# Reshaping a minibinder against a MATH domain-containing protein

The binder covers a surface built mostly of beta strands on a MATH domain-containing protein from the sedge subfamily Cyperoideae. One strand offers backbone hydrogen bonds, and beside it lies a nonpolar patch bordered by polar and charged side chains.

Target sequence: MDPAMPTLTSTSVSRTVVKLDSGCHEFKIIGYSSSKGIGVGKYITSEMFTVGGHHWCLRYYPDGYEKDDRGEYVSVFIESVDTACDVKALFDIRLLDPTSGAASTSTPEVVKPHVFRVPCDTWGFYQFIRKKDLEASTFLRDDCFTIRCNLVVVKELSDVADTLANTSINQPD

Starting binder, 68 residues: MVVRRVRLDDIELVEDQNGIRFIAEYIDENGNEVILELTRPPDSLMPDEDVFRMLAAAARWYREEQRR

Here is the predicted structure of the unmutated complex.
């Protein structure tokens, strides 16, 4: 600091504002027992929904995505649809208790953003829940269950785009 | 206009004429202010507790990124 200058000069503090848009979609599976057996890697999609100015849908894999899981798991992924640019988002995928409305705590948790690349991309959980755990749970009632996706879209991308994929979260082809 | 402040993990909820915003703030290692501002649409089914949790997760991620 120049001694001839006031002590309050030449100090700067910058301010960064990260804008986030949130949204929620509930995907009700009707006919769980009938959806089982459609095959590993086969899925049913939700209606399209909009968050942060982008289009999304959920993929429900009743027999799971990976052959090595031997049909033991349900897989659930979120898909960005027809996007014009890369989109960074955090997502949370839960099951809803049909009586209380409470969200599951035993399904995998996302703790960091992921980049959904143009023109479409997917992220999610290969091992979302074991079939036997779902079948023994309170989430499945009258052969129906509900998947809720909470989504937070980041408007400012670049500095978080290098996020390494968590081994519990994989991008299906 | 009524401004309602709720603190959870240094998260504030601000309600005004323009809608509901959830704000997380921290000061990085260089002394710069970082503000994460989350907007929830009026018709969202997303509960406040989920918004807080996800905003807190985003804030923790940005804070950890600064320490690299």
């Amino acid at each position: 600091m120049d001694p001839a200058m006031p002590t309050l000069t030449s100090t700067s503090v910058s301010r960064t504002v990260v804008k986030l848009d949130s949204g929620c979609h509930e995907f009700k599976i009707i006919g769980y027992s009938s959806s089982k057996g459609i095959g590993v890697g086969k899925y049913i999609t939700s209606e399209m929904f909009t968050v942060g100015g982008h289009h999304w849908c959920l993929r429900y894999y009743p027999d799971g995505y990976e052959k090595d899981d031997r049909g033991e798991y349900v897989s659930v992924f979120i898909e960005s649809v027809d996007t014009a640019c890369d989109v960074k988002a955090l997502f949370d995928i839960r099951l809803l208790d049909p009586t209380s409305g409470a969200a599951s705590t035993s399904t995998p948790e996302v703790v960091k953003p992921h980049v959904f690349r143009v023109p479409c991309d997917t992220w999610g959980f290969y091992q979302f829940i074991r079939k036997k755990d779902l079948e023994a749970s309170t989430f499945l009632r009258d052969d129906c269950f509900t998947i809720r996706c909470n989504l937070v879209v980041v408007k400012e991308l670049s500095d978080v785009a290098d996020t390494l994929a968590n081994t519990s979260i994989n991008q299906p082809d | 206009m009524v401004v309602r402040r709720v603190r959870l993990d240094d998260i504030e909820l601000v309600e005004d004429q323009n809608g509901i915003r959830f704000i997380a703030e921290y000061i990085d290692e260089n002394g710069n202010e970082v503000i994460l501002e989350l907007t929830r649409p009026p018709d969202s089914l997303m509960p406040d507790e989920d918004v807080f949790r996800m905003l807190a997760a985003a804030a923790r991620w940005y804070r950890e990124e600064q320490r690299r």

All structures and outcomes here come from computed predictions, not from measurements.

The binder's fourth strand, from E33 to T39, pairs with the target strand from S14 to S22. A binder loop carries M46 and P47 past target N150 and R148, and a helix then crosses target L90, D92 and V152.

## L36->D/E65->Y

Binder L36, on the pairing strand, rests against target V18 and L20. E65, in the helix, has no steady partner.

The modelled interface deteriorates sharply, and the binder can no longer be placed reliably. The cost of burying aspartate between nonpolar side chains is the likely cause, although the tyrosine may contribute.

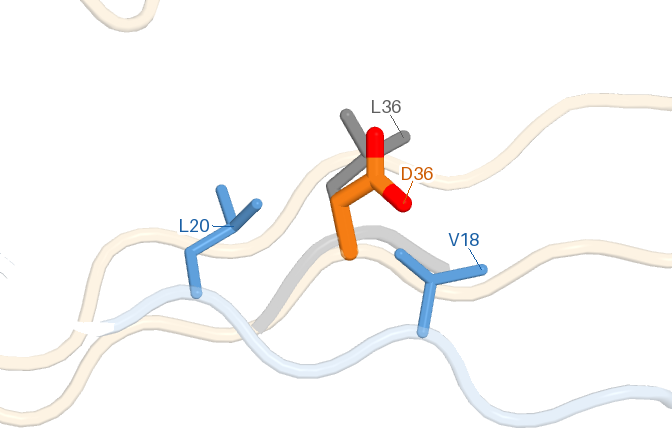
L36->D beside target V18 and L20, with the old side chain gray, the new one orange and target residues blue. Only one of the repeated predictions is pictured each time, with dashes for its possible hydrogen bonds; some don't hold up in repeat predictions, and the text doesn't count them.

## G31->R/M54->E

Binder G31 only grazes target V13, whereas M54 reaches from the helix into a pocket of target L90, F91, D92, N150 and V152.

A large deterioration follows, leaving no dependable model of the complex. Glutamate would bring negative charge into a partly nonpolar pocket beside acidic target D92, which plausibly matters more than the peripheral arginine.

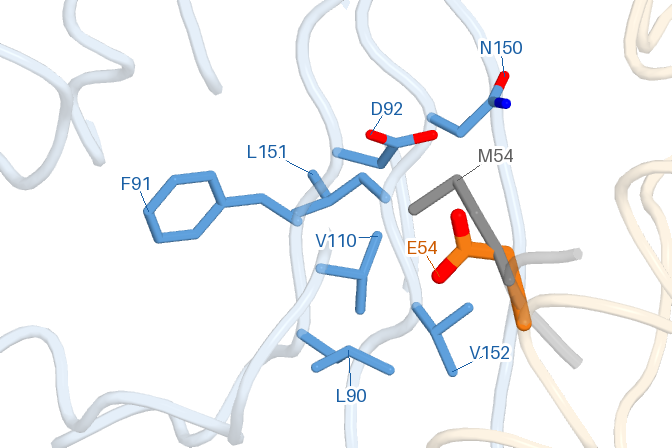
M54->E among target L90, F91, D92, N150 and V152.

## M54->K/L55->I

This mutant gives the same pocket a positive charge in place of M54, and also changes binder L55, which lightly touches target L20.

The modelled interface deteriorates severely, with no trustworthy placement. Lysine could in principle pair with target D92, but the pocket seems to resist either charge. Isoleucine may also suit the helix less well.

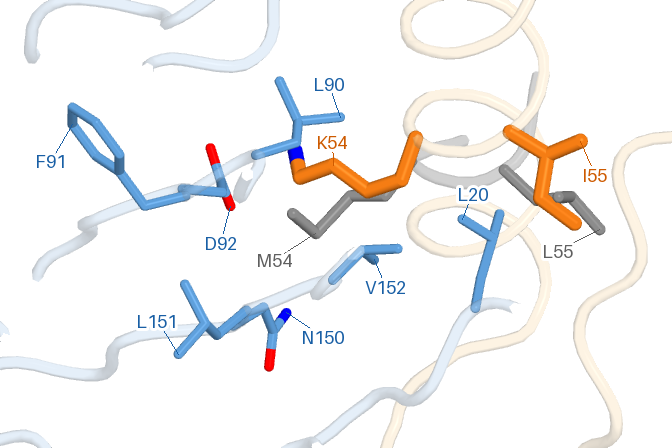
M54->K/L55->I near target L20, L90, D92 and V152.

## I35->V/L36->I

Binder I35 lies against target R15 and makes backbone hydrogen bonds to target T16 and V18. Its neighbor L36 touches target V18 and L20.

The modelled interface improves, and both swaps are carried forward in the best design so far. V35 keeps the backbone bonds and now meets target V17, while I36 retains target V18. Both side chains are beta-branched, a shape that favors strands, so a steadier strand is a possible explanation. Neither swap can be credited alone.

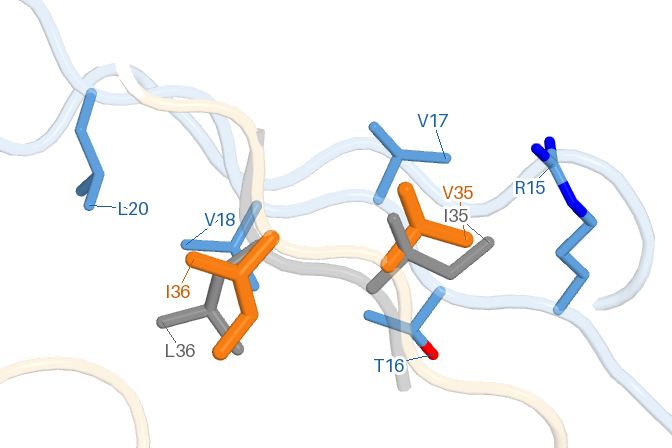
I35->V/L36->I along target R15, T16, V17, V18 and L20.

## L38->M/M54->A

On the binder strand, L38 sits against target L20, S22 and V152. M54 occupies the adjoining pocket.

Against the best design so far, the modelled interface deteriorates greatly. M38 keeps the leucine's partners, but A54 only just reaches target V152, which points to an underfilled pocket as the main cost.

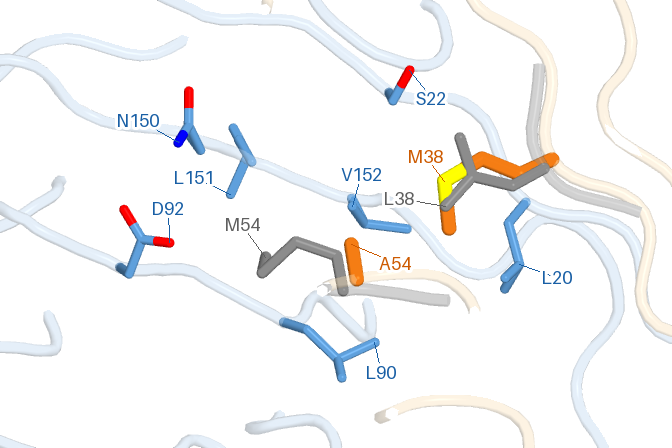
L38->M/M54->A with target L20, S22, L90 and V152.

## R40->Q/P47->V

Binder R40 brushes target S22 at the strand's end, and P47 in the loop leans on target R148.

This pair brings a steep deterioration, and the binder shifts. Q40 meets target D21, V47 has no lasting contact, and binder D48 forms a salt bridge with target R148. Proline's rigid ring may have been holding the loop in shape.

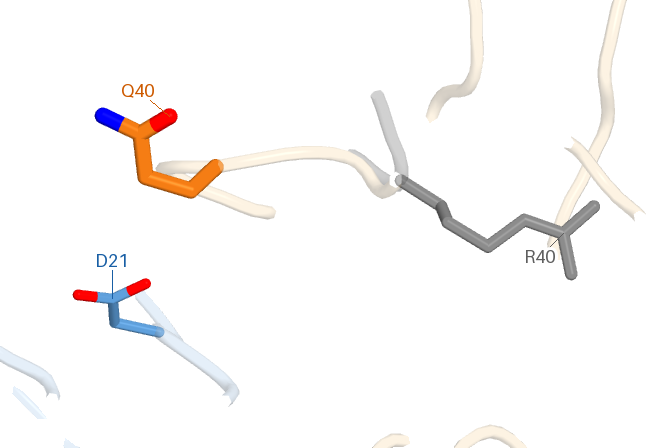
R40->Q near target D21, with the old binder laid onto the new pose.

## D50->Y/Y62->H

In the binder helix, D50 forms a salt bridge with target R148 and a hydrogen bond with target N150. Y62 touches target V18.

The modelled interface deteriorates. H62 preserves its contact, while Y50 lies against target D92 and N150 without the aspartate's polar bonds. Binder R53 also loses its salt bridge to target D92, so disturbed charge pairing is a reasonable suspect, despite new polar contacts elsewhere.

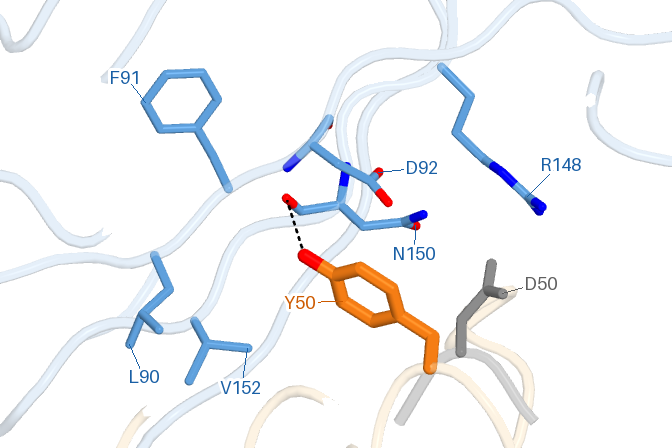
D50->Y beside target D92, R148 and N150.

## N32->M/S44->I

Binder N32 hydrogen bonds to the backbone of target S14, and loop residue S44 skims target C24.

Here the modelled interface deteriorates markedly. M32 rests on target S14 and R15, and I44 on target G23, but the asparagine's bond is gone, as is the backbone bond from binder E33 to target S14. The added packing apparently cannot offset fraying at this end of the strand pair.

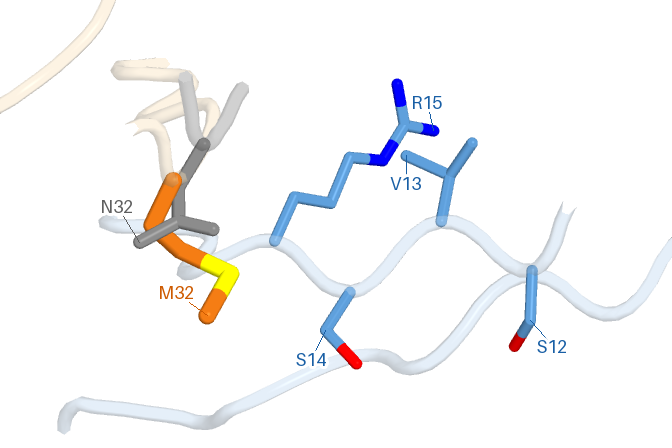
N32->M beside target S12, V13, S14 and R15.

## V6->E/M54->F

V6, on the binder's first strand, makes no regular contact with the target. M54 currently touches target L90, F91, N150 and V152.

With these swaps the modelled interface improves, and the mutant becomes the best design so far. F54 keeps the methionine's partners and adds target D92 and V110, while binder D50 gains a salt bridge to target R94. The broad aromatic ring probably fills the pocket better. E6 finds no partner, though an indirect effect is possible.

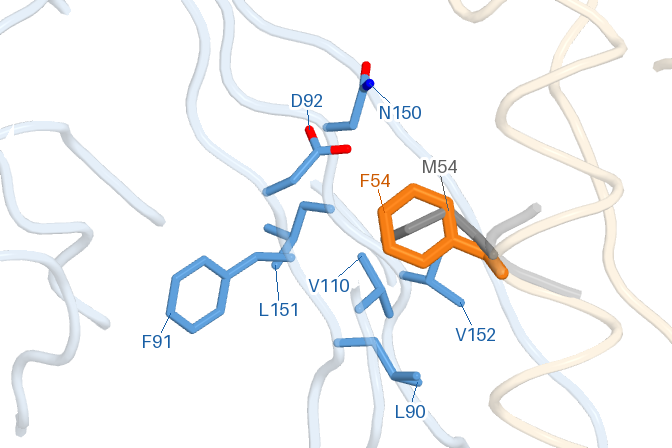
M54->F among target L90, F91, D92, V110, N150 and V152.

## D9->G/F52->I

Neither binder D9, in a loop, nor F52, in the helix, holds a steady contact with the target.

The modelled interface deteriorates. The new residues also lack target partners, so their contacts do not explain the result. Binder D50 loses its hydrogen bond to target N150, perhaps because the helix is supported differently.

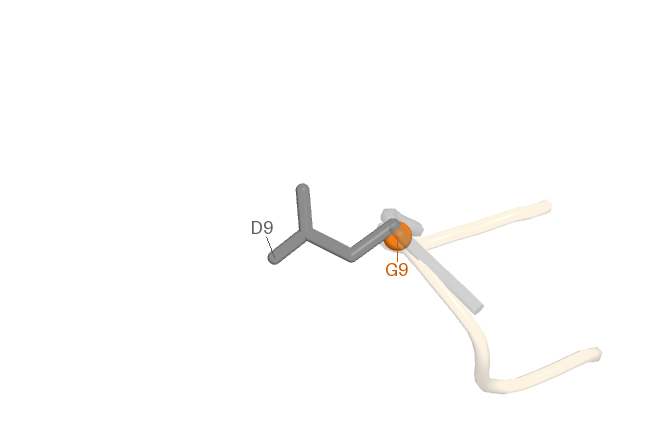
D9->G, with no target residue close enough to be drawn.

## M46->S/P47->E

In the binder loop, M46 lies against target S22 and N150, while P47 now only grazes target R148.

The deterioration is large, and the binder moves on the target. S46 scarcely reaches target C24 and R148, E47 finds no stable partner, and binder I36 leaves target V18. Both mutants that replace P47 shift position, suggesting a structural role for proline, although lost methionine packing may matter too.

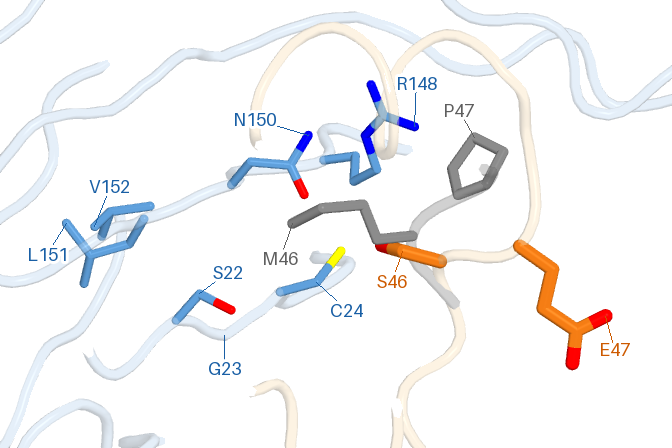
M46->S/P47->E near target S22, C24, R148 and N150.

## L38->T/F54->H

Binder L38 covers target L20, S22 and V152, and F54 fills the neighboring pocket, sharing target V152.

The modelled interface deteriorates badly. T38 hydrogen bonds to target S22 and the backbone of target L20, but loses V152. H54 keeps most pocket contacts and hydrogen bonds to target D92. These bonds probably fail to repay the cost of removing water from polar groups in a largely nonpolar setting.

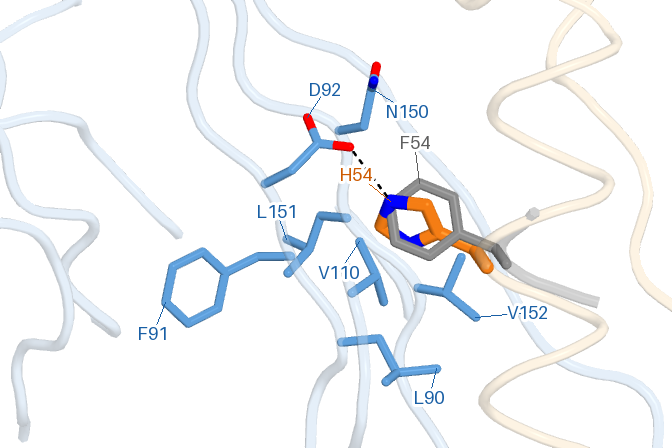
F54->H among target L90, F91, D92, V110 and V152.

## N32->H/L38->G

Binder N32 now rests on target S14, while L38 spans target L20, S22 and V152.

Together the swaps cause a severe deterioration. H32 and G38 make only glancing contact with target S14 and L20, respectively, and binder E33 loses its backbone bond to target S14. Glycine likely leaves a cavity and makes the strand more flexible.

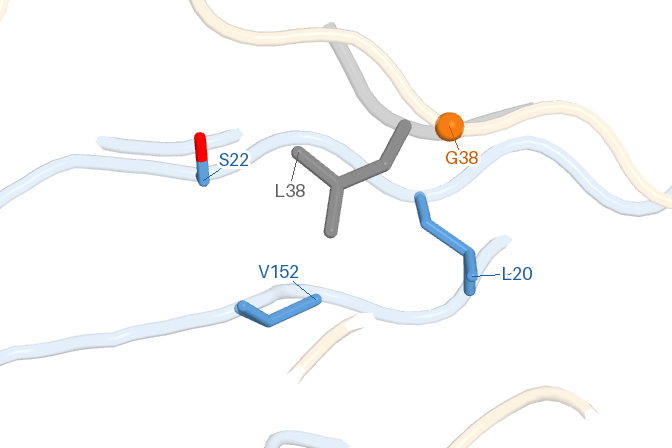
L38->G facing target L20, S22 and V152.

## L38->Y/L45->V

An aromatic ring replaces binder L38 over target L20, S22 and V152. Loop residue L45 only brushes target C24, E26 and R148.

The modelled interface deteriorates greatly. V45 stays marginal, and Y38 hydrogen bonds to target S22 but loses V152. Binder T39 also loses its backbone bonds to target L20 and S22, suggesting that the ring pries the strands apart.

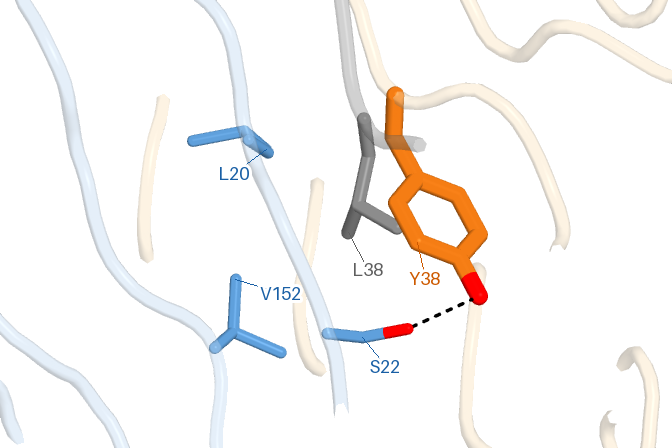
L38->Y facing target L20, S22 and V152.

## L38->W/F54->N

Binder L38 and F54 both touch target V152, one from the strand and one from the helix. This mutant enlarges the first and makes the second small and polar.

A sharp deterioration results. W38 meets target L20, D21 and S22, while N54 touches target L90 and hydrogen bonds to D92. Neither reaches target V152. Binder T39 loses the same backbone bonds as with tyrosine, so crowding at the strand probably compounds a poorly filled pocket.

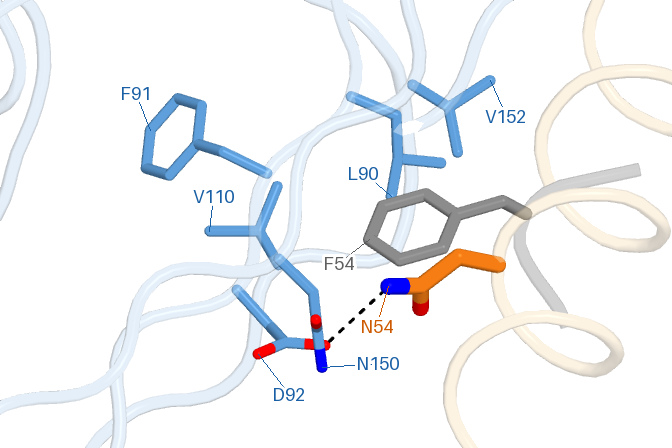
F54->N among target L90, D92, V110 and V152.

## V35->I/F54->M

These swaps restore two starting residues. Binder V35 touches target V17, and F54 extends across the pocket to target D92 and V110.

The modelled interface deteriorates. I35 keeps the valine's contacts, but M54 gives up target D92 and V110. Because binder E6 is still present, this strengthens the case that phenylalanine drove the earlier gain, without fully isolating it.

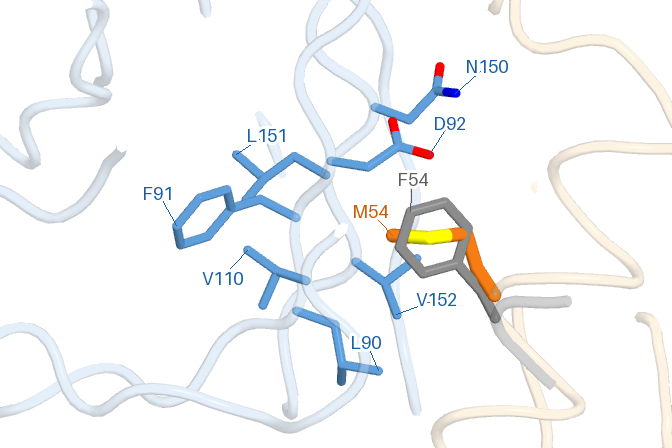
F54->M among target L90, F91, D92, V110 and V152.

## P41->G/F54->L

Binder P41, just past the strand, lightly touches target S22. F54 contacts target L90, F91, D92, V110, N150 and V152.

In this mutant the modelled interface deteriorates steeply. G41 gains a backbone bond to target S22, but L54 retains only target N150 and V152. Nonpolar character alone seems insufficient without the reach to span the pocket, and glycine may also loosen the loop.

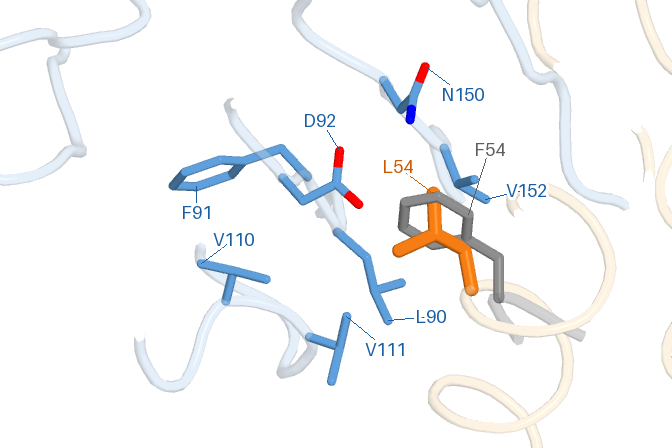
F54->L among target L90, V110, N150 and V152.

## I36->T/A57->V

Binder I36 rests on target V18, and the small helix residue A57 sits against target V110.

The modelled interface deteriorates drastically, and no reliable arrangement emerges. Threonine keeps beta branching but puts a hydroxyl at a nonpolar contact, while valine may crowd target V110 or strain the helix. Either could be responsible.

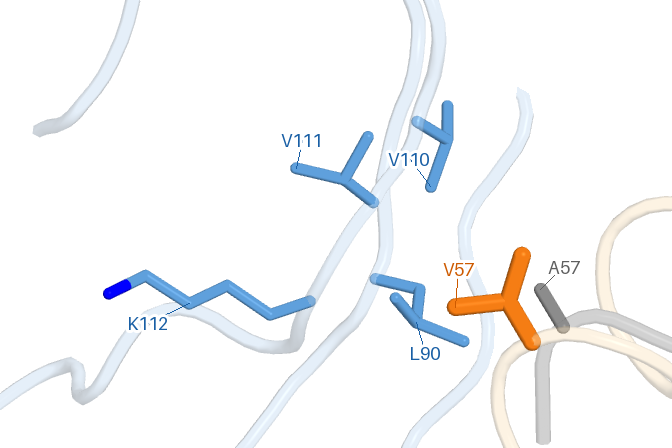
A57->V near target L90, V110, V111 and K112.

## V6->E/I35->V/L36->I/M54->F

The best design overall carries these four swaps. Its modelled interface improves greatly on the starting one and is predicted with confidence.

Final binder: MVVRRERLDDIELVEDQNGIRFIAEYIDENGNEVVIELTRPPDSLMPDEDVFRFLAAAARWYREEQRR

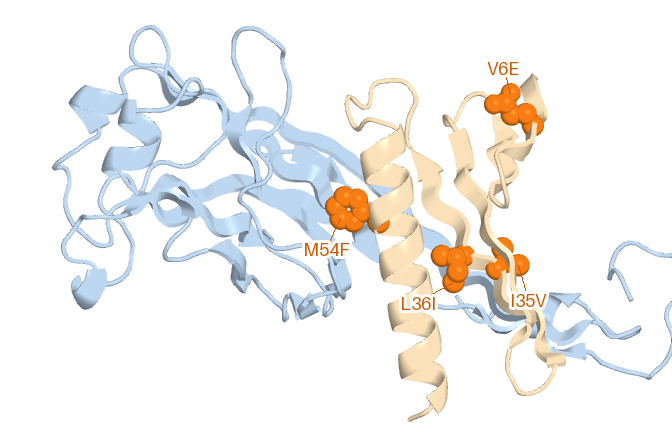
The whole final complex, with the target pale blue, the binder pale orange and side chains that differ from the start as orange spheres.

## What this target wants from a binder

The predictions favor a binder strand paired with target S14 through S22, supported by nonpolar side chains. On the binder, that means valine at 35, isoleucine at 36 against target V18, and leucine at 38 against target L20, S22 and V152. From the helix, they favor phenylalanine at 54, spanning the pocket between target L90, V110 and V152. Around this core, they favor retaining binder N32, the loop pair M46 and P47, aspartate at 50 and a small residue at 57.

Since every mutant pairs two swaps, these preferences remain inferences. The predictions argue against polar or charged residues at binder positions 36 and 54, side chains too short for the pocket, and glycine, threonine or bulky rings at 38. They also suggest that a new hydrogen bond is a poor trade for lost nonpolar packing or broken strand pairing.